Side-chain changes in a minibinder against an arthropod salivary protein

The starting design is a helical minibinder of 66 residues that lies against a 27 kDa arthropod salivary protein through its N-terminal loop and first two helices. All structures and binding effects described here are computational predictions, not measurements.

Target sequence: MNALLLCVLLSLSGIGYSWKYPRNADQTLWAYRTCQREGKDPALVSKWMNWVLPDDPETHCYVKCVWTNLGSYDDNTGSIMINTVATQFITRGMKVPAEVNNLSGSTSGSCSDIYKKTIGFFKSQKANIQKAYYGTKEESDNWYSKHPNVKPKGTKISDFCKGREGGTEGTCKHACSMYYYRLVDEDNLVIPFRKLKIPGIPGPKIDECRRKASSKTGCKVADALYKCLKAINGKSFENALKKLDEESSRTY

Starting design: GYRPPYARFVAEFLAERGEALFPYLNPDELREYLAFVARHARETGDPEVRRRLRRLEAAIRAALAQ

Structure prediction before any mutation:
């Protein structure tokens, strides 16, 4: 398959994932916290944690980061994929606000343009968005109380996954941890909207590892992805995971 | 286990509310959706969920025929 056909197929795959990826409370919390950790101004981060989104450049990039990590912003088209937003409301048993349709159309891809084109939806539908996306402490805590098998907030991924890796011994050593690092999803699929940045590993090589891992099935996807990234630059890869692990006890 | 039972969550969502997605899916997406729903219908252990997923499959096919 030539490179042009591959690019078209990858684009279609991005469009088609909305029914596969309704976001649960753990996934939405991860998206918010991942983006909050990038904030440089603690006063702004505090506002974001309270769903206050002022009109300033750092907040613009926070909003873009959240849409991206929720799987709703497509870098390739510069668009909010409104079917992902509609799916979130529908999975929560909520009416889809008509204002979801105001999100359609492309953006320039800049933080400021994405903020300008989406902030009206956030402001007019704030309470509904918070409910749909588990965006209050009450909604989040209620979900976790019903799912005692997931990693508790405040626990490191490495501590939680100790003794839980891979199900069967010896065959799948990284399934639990790779899931919680958000590299593989609950269906053992590489997460298509996860933008990995690993110092010392170029983006195209990360994408190659993601494609190779996607040819596997079951828990072997996580192991193949781990092994591929480690083979390219194991020190950089494992240091990136170690940083995520240290942060995991503080954020989700 | 170490994660939520995602396959069951998705199958129950599709069985209960899956038709509500139709206004947000173009024909190519509907064809992918049909294949996805058919897989869940085959794999679910719950006969009531399976019956509802088969109804959803029929509804997707009807939508594609338009």
């Amino acid at each position: 398959m030539n490179a042009l056909l591959l690019c078209v197929l990858l684009s279609l795959s991005g469009i088609g994932y909305s029914w596969k990826y309704p976001r649960n409370a753990d996934q939405t919390l991860w998206a918010y916290r991942t983006c909050q950790r990038e904030g440089k101004d603690p006063a702004l981060v505090s506002k974001w944690m309270n769903w206050v989104l002022p009109d300033d450049p750092e907040t613009h990039c926070y909003v873009k980061c959240v849409w991206t990590n929720l799987g709703s912003y497509d870098d390739n088209t510069g668009s909010i994929m409104i079917n992902t937003v509609a799916t979130q409301f529908i999975t929560r048993g909520m009416k889809v606000p008509a204002e979801v349709n105001n999100l359609s159309g492309s953006t320039s891809g800049s933080c400021s343009d994405i903020y300008k084109k989406t902030i009206g939806f956030f402001k007019s539908q704030k309470a509904n968005i918070q409910k749909a996306y588990y965006g209050t402490k009450e909604e989040s805590d209620n979900w976790y109380s019903k799912h005692p098998n997931v990693k508790p907030k405040g626990t490191k991924i490495s501590d939680f996954c100790k003794g839980r890796e891979g199900g069967t011994e010896g065959t799948c050593k990284h399934a639990c941890s790779m899931y919680y690092y958000r590299l593989v999803d609950e269906d053992n699929l590489v997460i298509p909207f996860r933008k990995l940045k690993i110092p010392g590993i170029p983006g195209p090589k990360i994408d190659e590892c993601r494609r190779k891992a996607s040819s596997k099935t079951g828990c072997k996807v996580a192991d193949a992805l781990y092994k591929c990234l480690k083979a390219i630059n194991g020190k950089s890869f494992e240091n990136a995971l170690k940083k995520l692990d240290e942060e995991s006890s503080r954020t989700y | 286990g170490y994660r939520p039972p995602y396959a069951r969550f998705v199958a129950e969502f599709l069985a209960e509310r899956g038709e509500a997605l139709f206004p947000y899916l173009n024909p190519d997406e509907l064809r992918e959706y049909l294949a996805f729903v058919a897989r869940h219908a085959r794999e679910t252990g719950d006969p009531e969920v399976r019956r509802r997923l088969r109804r959803l499959e029929a509804a997707i096919r009807a939508a594609l025929a338009q």

In the binder's N-terminal loop, Tyr2 sits among target Phe160, Arg164, Ala175, Cys176 and Tyr179, Arg3 lies against target Tyr179 and Glu186, and Pro4 meets target Trp143 and Val150. The first helix runs from target Lys20 and Pro22 to the target helix bearing Thr87, Ile90 and Thr91. The second helix covers target Trp19. Each variant is compared with the baseline, the best design up to that point.

L25S replaces a binder loop leucine that rests on target Trp19. The change is predicted to be harmless but brings no gain, and the baseline stays. Ser25 only grazes target Asn83, and the binder shifts, rearranging its N-terminal contacts. The leucine's contact with Trp19 appears dispensable.

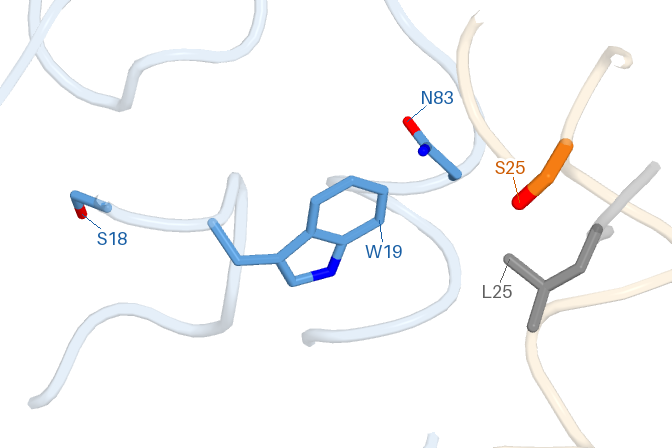
L25S near target Ser18, Trp19 and Asn83, with the old side chain in gray, the new one in orange and target residues in blue. Here and below, any dashes link polar atoms that lie close in one sampled model; the description keeps to bonds found in a majority of the models.

A20E changes a first-helix alanine that touches target Ile90. Predicted affinity increases, and this variant becomes the baseline. Glu20 also lies against Ile90, and in a shifted pose binder Leu21 reaches target Ala86 and binder Leu25 reaches target Asn83, although binder Tyr6 and Phe36 lose contacts. Glutamate may suit the site because its methylene groups can cover the isoleucine while its charge stays in water.

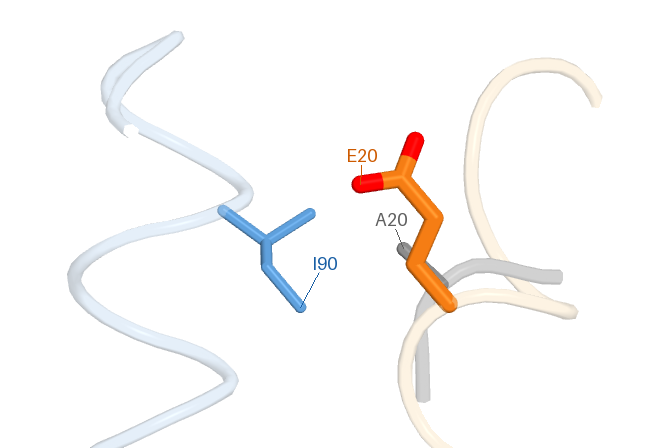
A20E beside target Ile90.

F9W/A38V/E48D combines a change at binder Phe9, which lies on target Pro22, with changes at Ala38 and Glu48 in the second and third helices, neither in steady contact with the target. The variant is predicted to bind more weakly and is set aside. The larger Trp9 ring keeps Pro22 and adds target Thr91, while the pose moves and binder Leu21 leaves target Ala86. This variant alone cannot show which change is responsible.

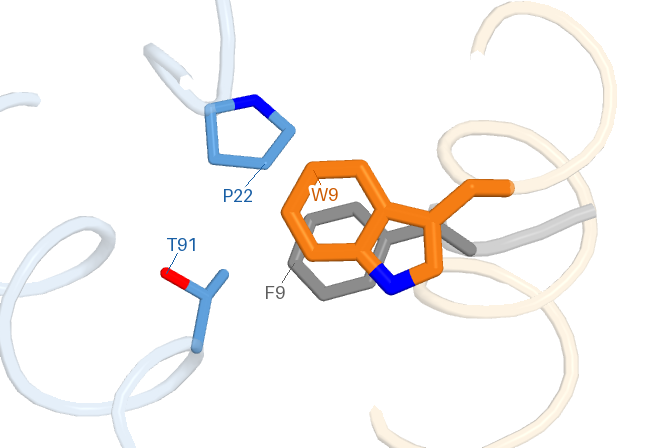
F9W with target Pro22 and Thr91.

E48D, now on its own, shortens the third-helix glutamate that has no steady target partner. It is predicted to be very harmful. Asp48 likewise stays off the target, and the loss of binder Leu21's contact with target Ala86 hardly explains so large an effect. Aspartate favors helices less than glutamate does, so the cost may lie in the binder's fold, and it may account for the preceding result too.

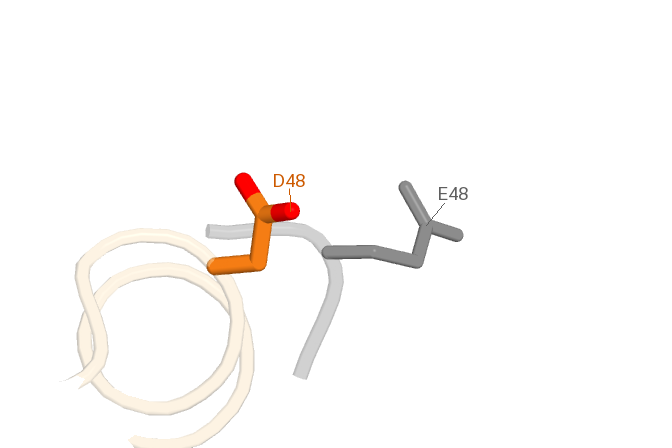
E48D, with no target residue close enough to be drawn.

F13Y adds a hydroxyl to a first-helix ring that lies across target Thr87, Ile90 and Thr91. This is predicted to weaken binding, so Phe13 stays. Tyr13 retains only Thr91. The snug, largely nonpolar site probably has no room or partner for the hydroxyl, which would push the ring out of place.

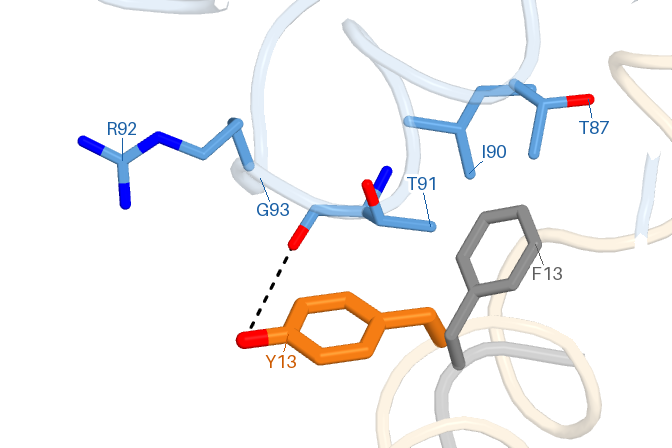
F13Y against target Thr87, Ile90 and Thr91.

F9W/L25S/V49L alters binder Phe9 on target Pro22, binder Leu25, which now lies on target Asn83, and the third-helix Val49, which has no steady target contact. The variant is predicted to bind more tightly, and all three changes join A20E in the baseline. Trp9 spreads over target Pro22, Arg23 and Asn24, Ser25 just brushes Asn83, and Leu49 remains off the interface. Binder Tyr6 gains a hydrogen bond to the backbone of target Tyr21 and binder Phe36 regains target Trp19, though binder Arg17 loses its bond to the backbone of target Ile90. The broader indole is a plausible contributor, but neither F9W nor V49L is tested alone.

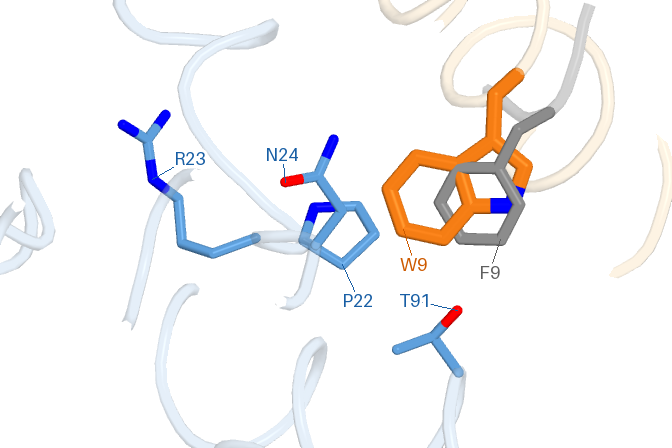
F9W with target Pro22, Arg23, Asn24 and Thr91.

R3L/P4H/Y33T changes two residues of the N-terminal loop and one of the second helix. In the baseline, binder Arg3 lies on target Tyr179 and Glu186 and hydrogen-bonds to the Glu186 backbone and Asn188; binder Pro4 touches target Trp143 and Val150; and binder Tyr33 hydrogen-bonds to target Asn83. Predicted affinity decreases sharply. Leu3 contacts target Ala175, His4 bonds to Asn188, and Thr33 has no steady partner. The pose shifts and binder Tyr2 loses part of its site, suggesting that the loop seats as a unit, although Y33T may share the blame.

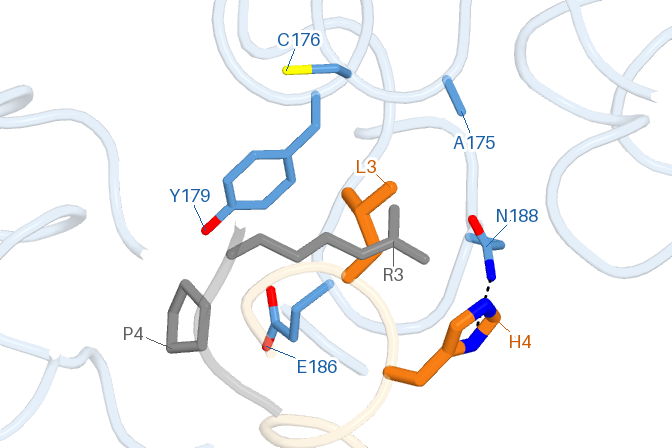
R3L and P4H near target Ala175, Tyr179, Glu186 and Asn188, with the old binder laid onto the new pose.

G1L/F13L/L21Y replaces the terminal glycine, which skims target Asn149 and Arg164, along with Phe13, now on target Pro22, Thr87, Ile90 and Thr91, and Leu21, on target Thr87. Together they are predicted to be severely harmful. No reliable bound arrangement emerges, so new contacts cannot be read. Shrinking one side chain and enlarging another may spoil the fit around Thr87.

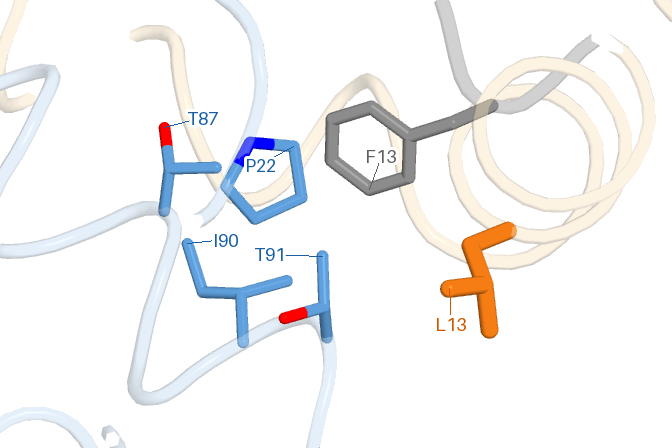
F13L with target Pro22, Thr87, Ile90 and Thr91.

D46S changes a binder loop aspartate that makes no lasting contact with the target. The variant is predicted to bind more weakly and is not kept. Ser46 is also off the interface, yet binder Pro4 loses target Trp143, and binder Tyr6 loses target Gln27 and its bond to target Tyr21. The aspartate may stabilize the start of the third helix, but the contacts do not establish this.

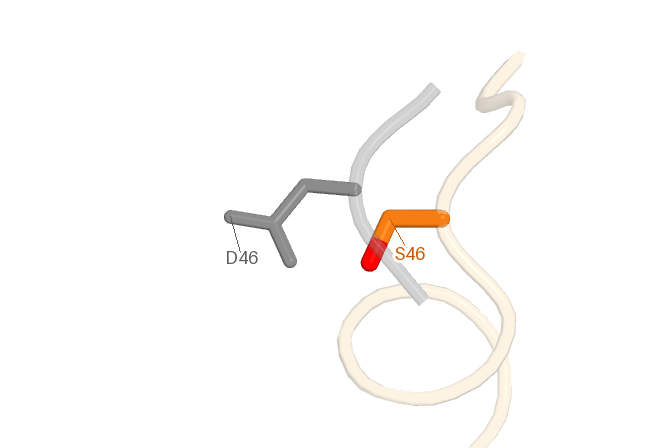
D46S, which has no target residue near enough to show.

R17E/Y33D/R39Q changes binder Arg17 on target Ile90, binder Tyr33 with its bond to target Asn83, and binder Arg39, which in this baseline has no steady partner. The combination is predicted to weaken binding greatly. Glu17 stays on Ile90, Gln39 grazes target Ser13, and Asp33 forms a salt bridge with target Lys20 and a hydrogen bond to target Tyr21. Meanwhile binder Phe36 leaves target Trp19. The new polar pairs apparently fail to offset the lost contacts or the strong shift toward negative charge.

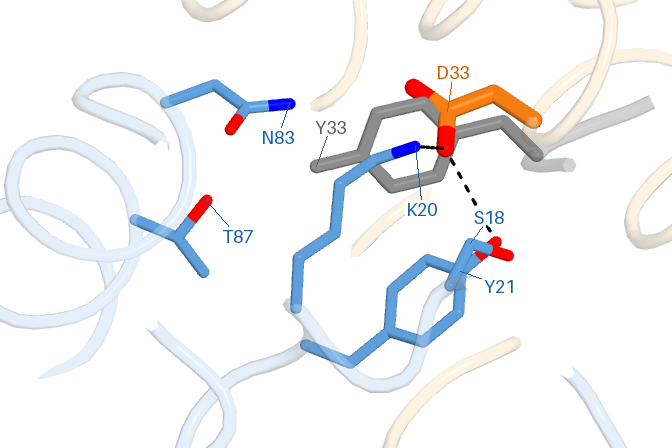
Y33D with target Lys20, Tyr21 and Asn83.

Y2H/P4V/Y33T takes binder Tyr2 from its site between target Phe160 and Tyr179, Pro4 from target Trp143 and Val150, and Tyr33 from target Asn83. A large decrease in affinity is predicted. His2 only brushes target Thr168, Val4 has no steady contact, and Thr33 lies on target Trp19. The loop seems to lose its hold without the large ring and the rigid proline, though the changes cannot be separated.

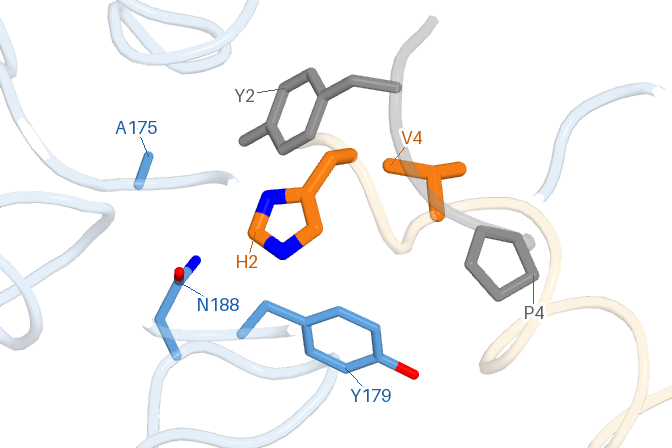
Y2H and P4V near target Ala175, Tyr179 and Asn188, with the old binder laid onto the new pose.

E29P/Y33F/R39E lies entirely in the second helix, where Glu29 rests on target Asn83, Tyr33 hydrogen-bonds to it, and Arg39 is free of the target. The variant is predicted to bind far more weakly, and its placement is too uncertain to interpret. Proline could distort the helix, phenylalanine lacks the hydroxyl for the bond, and R39E reverses a charge; any of these may contribute.

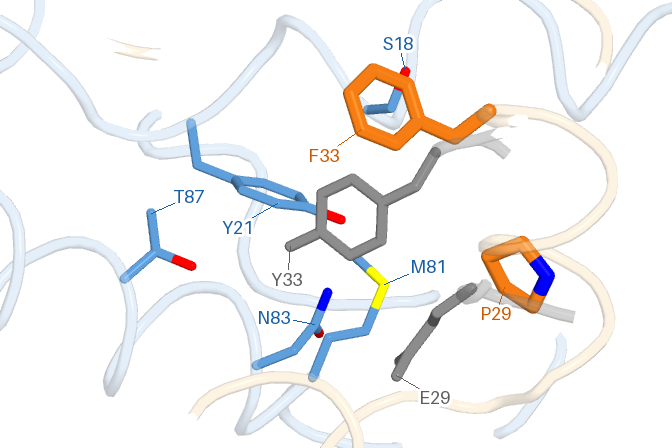
Y33F and E29P near target Tyr21, Met81, Asn83 and Thr87, with the variant laid onto the baseline's pose.

R17V puts a short, branched side chain in place of the first-helix arginine on target Ile90. This single change is predicted to be very harmful. Val17 still touches Ile90, but the pose shifts and binder Arg3 leaves target Tyr179. Valine's weak helix preference may matter, as may the loss of a long, positive side chain, which the earlier variants with Glu17 also lacks.

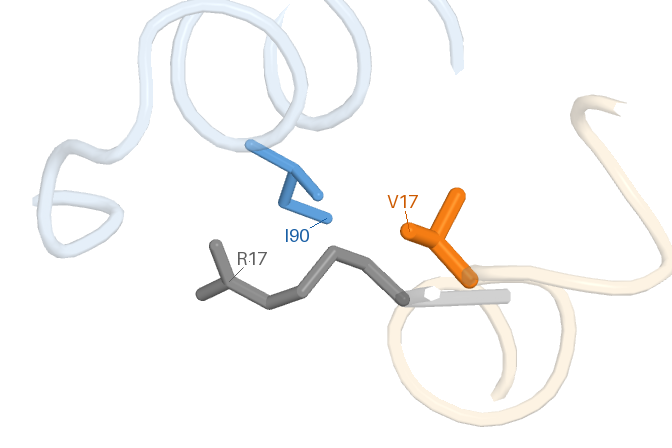
R17V beside target Ile90.

E29M exchanges the second-helix glutamate on target Asn83 for an uncharged residue of similar length. Predicted affinity decreases substantially. Met29 keeps the Asn83 contact, while binder Tyr6 loses its bond to target Tyr21 and binder Trp9 leaves target Asn24. A polar side chain may suit this spot better, but the local contacts do not explain the size of the effect.

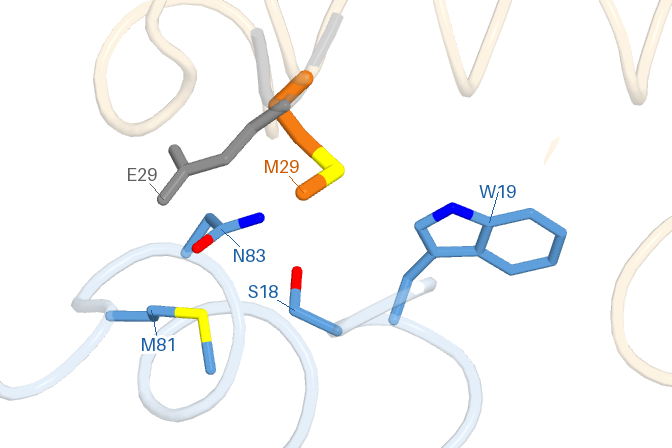
E29M among target Ser18, Trp19, Met81 and Asn83.

R17F/L21H/F36Q replaces the binder residues that lie on target Ile90, Thr87 and Trp19, respectively. It is predicted to weaken binding severely, and no dependable pose is obtained. Two nonpolar contact residues become polar and Arg17 is removed, so both helices probably fit less well.

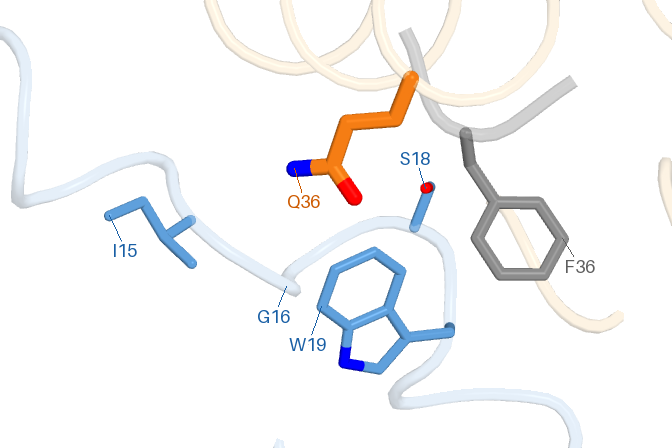
F36Q near target Ile15, Ser18 and Trp19, with the variant laid onto the baseline's pose.

Y2R/Y6W/E20A changes binder Tyr2 in its site by target Phe160, binder Glu20 on target Ile90, and binder Tyr6, which hydrogen-bonds to the target backbone from Trp19 to Pro22 and touches target Gln27 and Glu186. The predicted effect is strongly harmful. Arg2 finds no steady partner, and Ala20 scarcely reaches Ile90. In the shifted pose, Trp6 contacts target Lys20, Tyr21 and Asp187, with a backbone hydrogen bond to Asp187, but the tyrosine's bonds are gone. Losses at all three sites probably contribute.

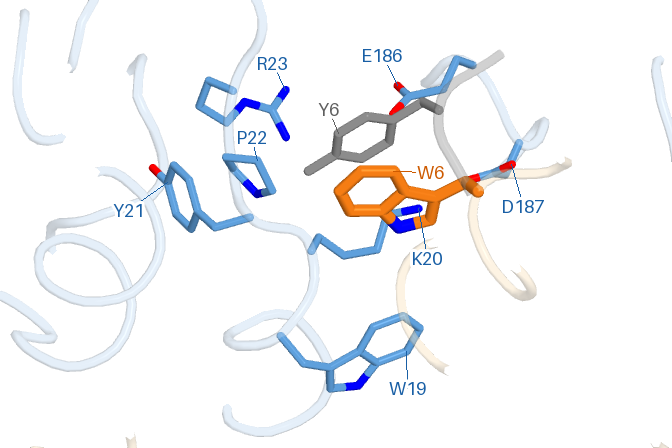
Y6W with target Trp19, Lys20, Tyr21, Pro22 and Asp187.

E20F places an aromatic ring where the binder's glutamate lies on target Ile90. The variant is predicted to bind much more weakly. Phe20 also rests on Ile90, while binder Tyr2 and Arg3 lose their hydrogen bonds to target Tyr180 and Glu186. Since glutamate outperforms both alanine and phenylalanine, the position seems to favor length with a polar tip over nonpolar bulk.

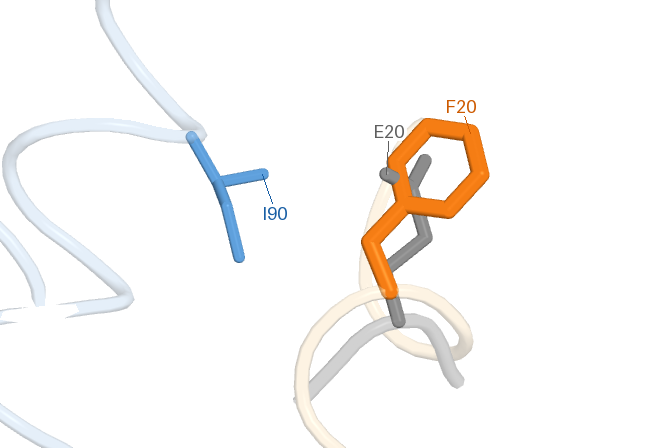
E20F beside target Ile90.

Y6L/E20L/Y33F removes the polar groups of binder Tyr6, bonded to the target backbone around Lys20, Glu20, on target Ile90, and Tyr33, bonded to target Asn83. Predicted affinity decreases steeply. Leu6 only skims target Asn24, Tyr179 and Glu186, Leu20 stays on Ile90, and Phe33 lies on target Trp19 in a shifted pose. Nonpolar contact apparently does not replace the tyrosines' hydrogen bonds.

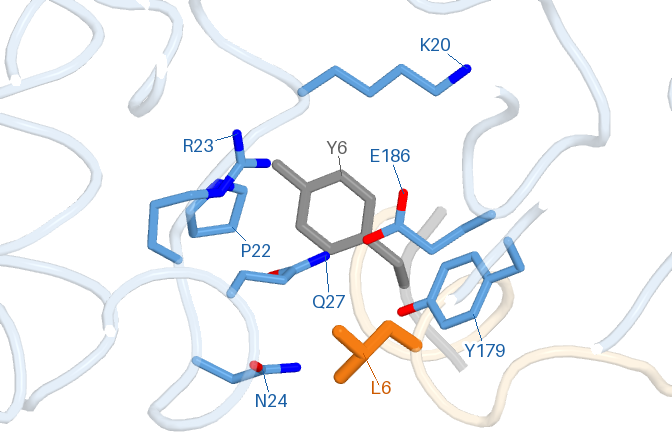
Y6L near target Lys20, Pro22, Asn24, Tyr179 and Glu186.

The best design overall carries F9W/A20E/L25S/V49L. It is predicted to bind far more tightly than the starting design, and its interface is modelled with confidence.

Final design: GYRPPYARWVAEFLAERGEELFPYSNPDELREYLAFVARHARETGDPELRRRLRRLEAAIRAALAQ

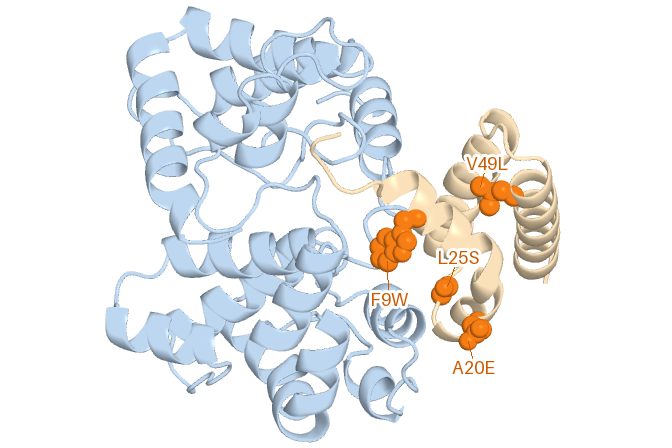
The final complex, with the target in pale blue, the binder in pale orange and side chains that differ from the start as orange spheres.

For this target, the predictions favor a binder with Tyr2, Arg3 and Pro4 seated on the target surface formed by Trp143, Val150, Phe160, Tyr179 and Glu186, and with Tyr6 hydrogen-bonded to the target backbone from Trp19 to Pro22. They also favor Trp9 over target Pro22, Leu21 on target Thr87, Tyr33 bonded to target Asn83 and Phe36 on target Trp19, although all these preferences rest on combined changes. Single changes give firmer support to an unsubstituted phenyl ring at binder position 13, long charged side chains at 17 and 20 beside target Ile90, and glutamate at 29 by target Asn83; position 25 tolerates serine. The predictions argue against making Arg17, Glu20 or Glu29 nonpolar, adding a hydroxyl to Phe13, or treating binder Asp46 and Glu48 as free to vary because they lie off the interface.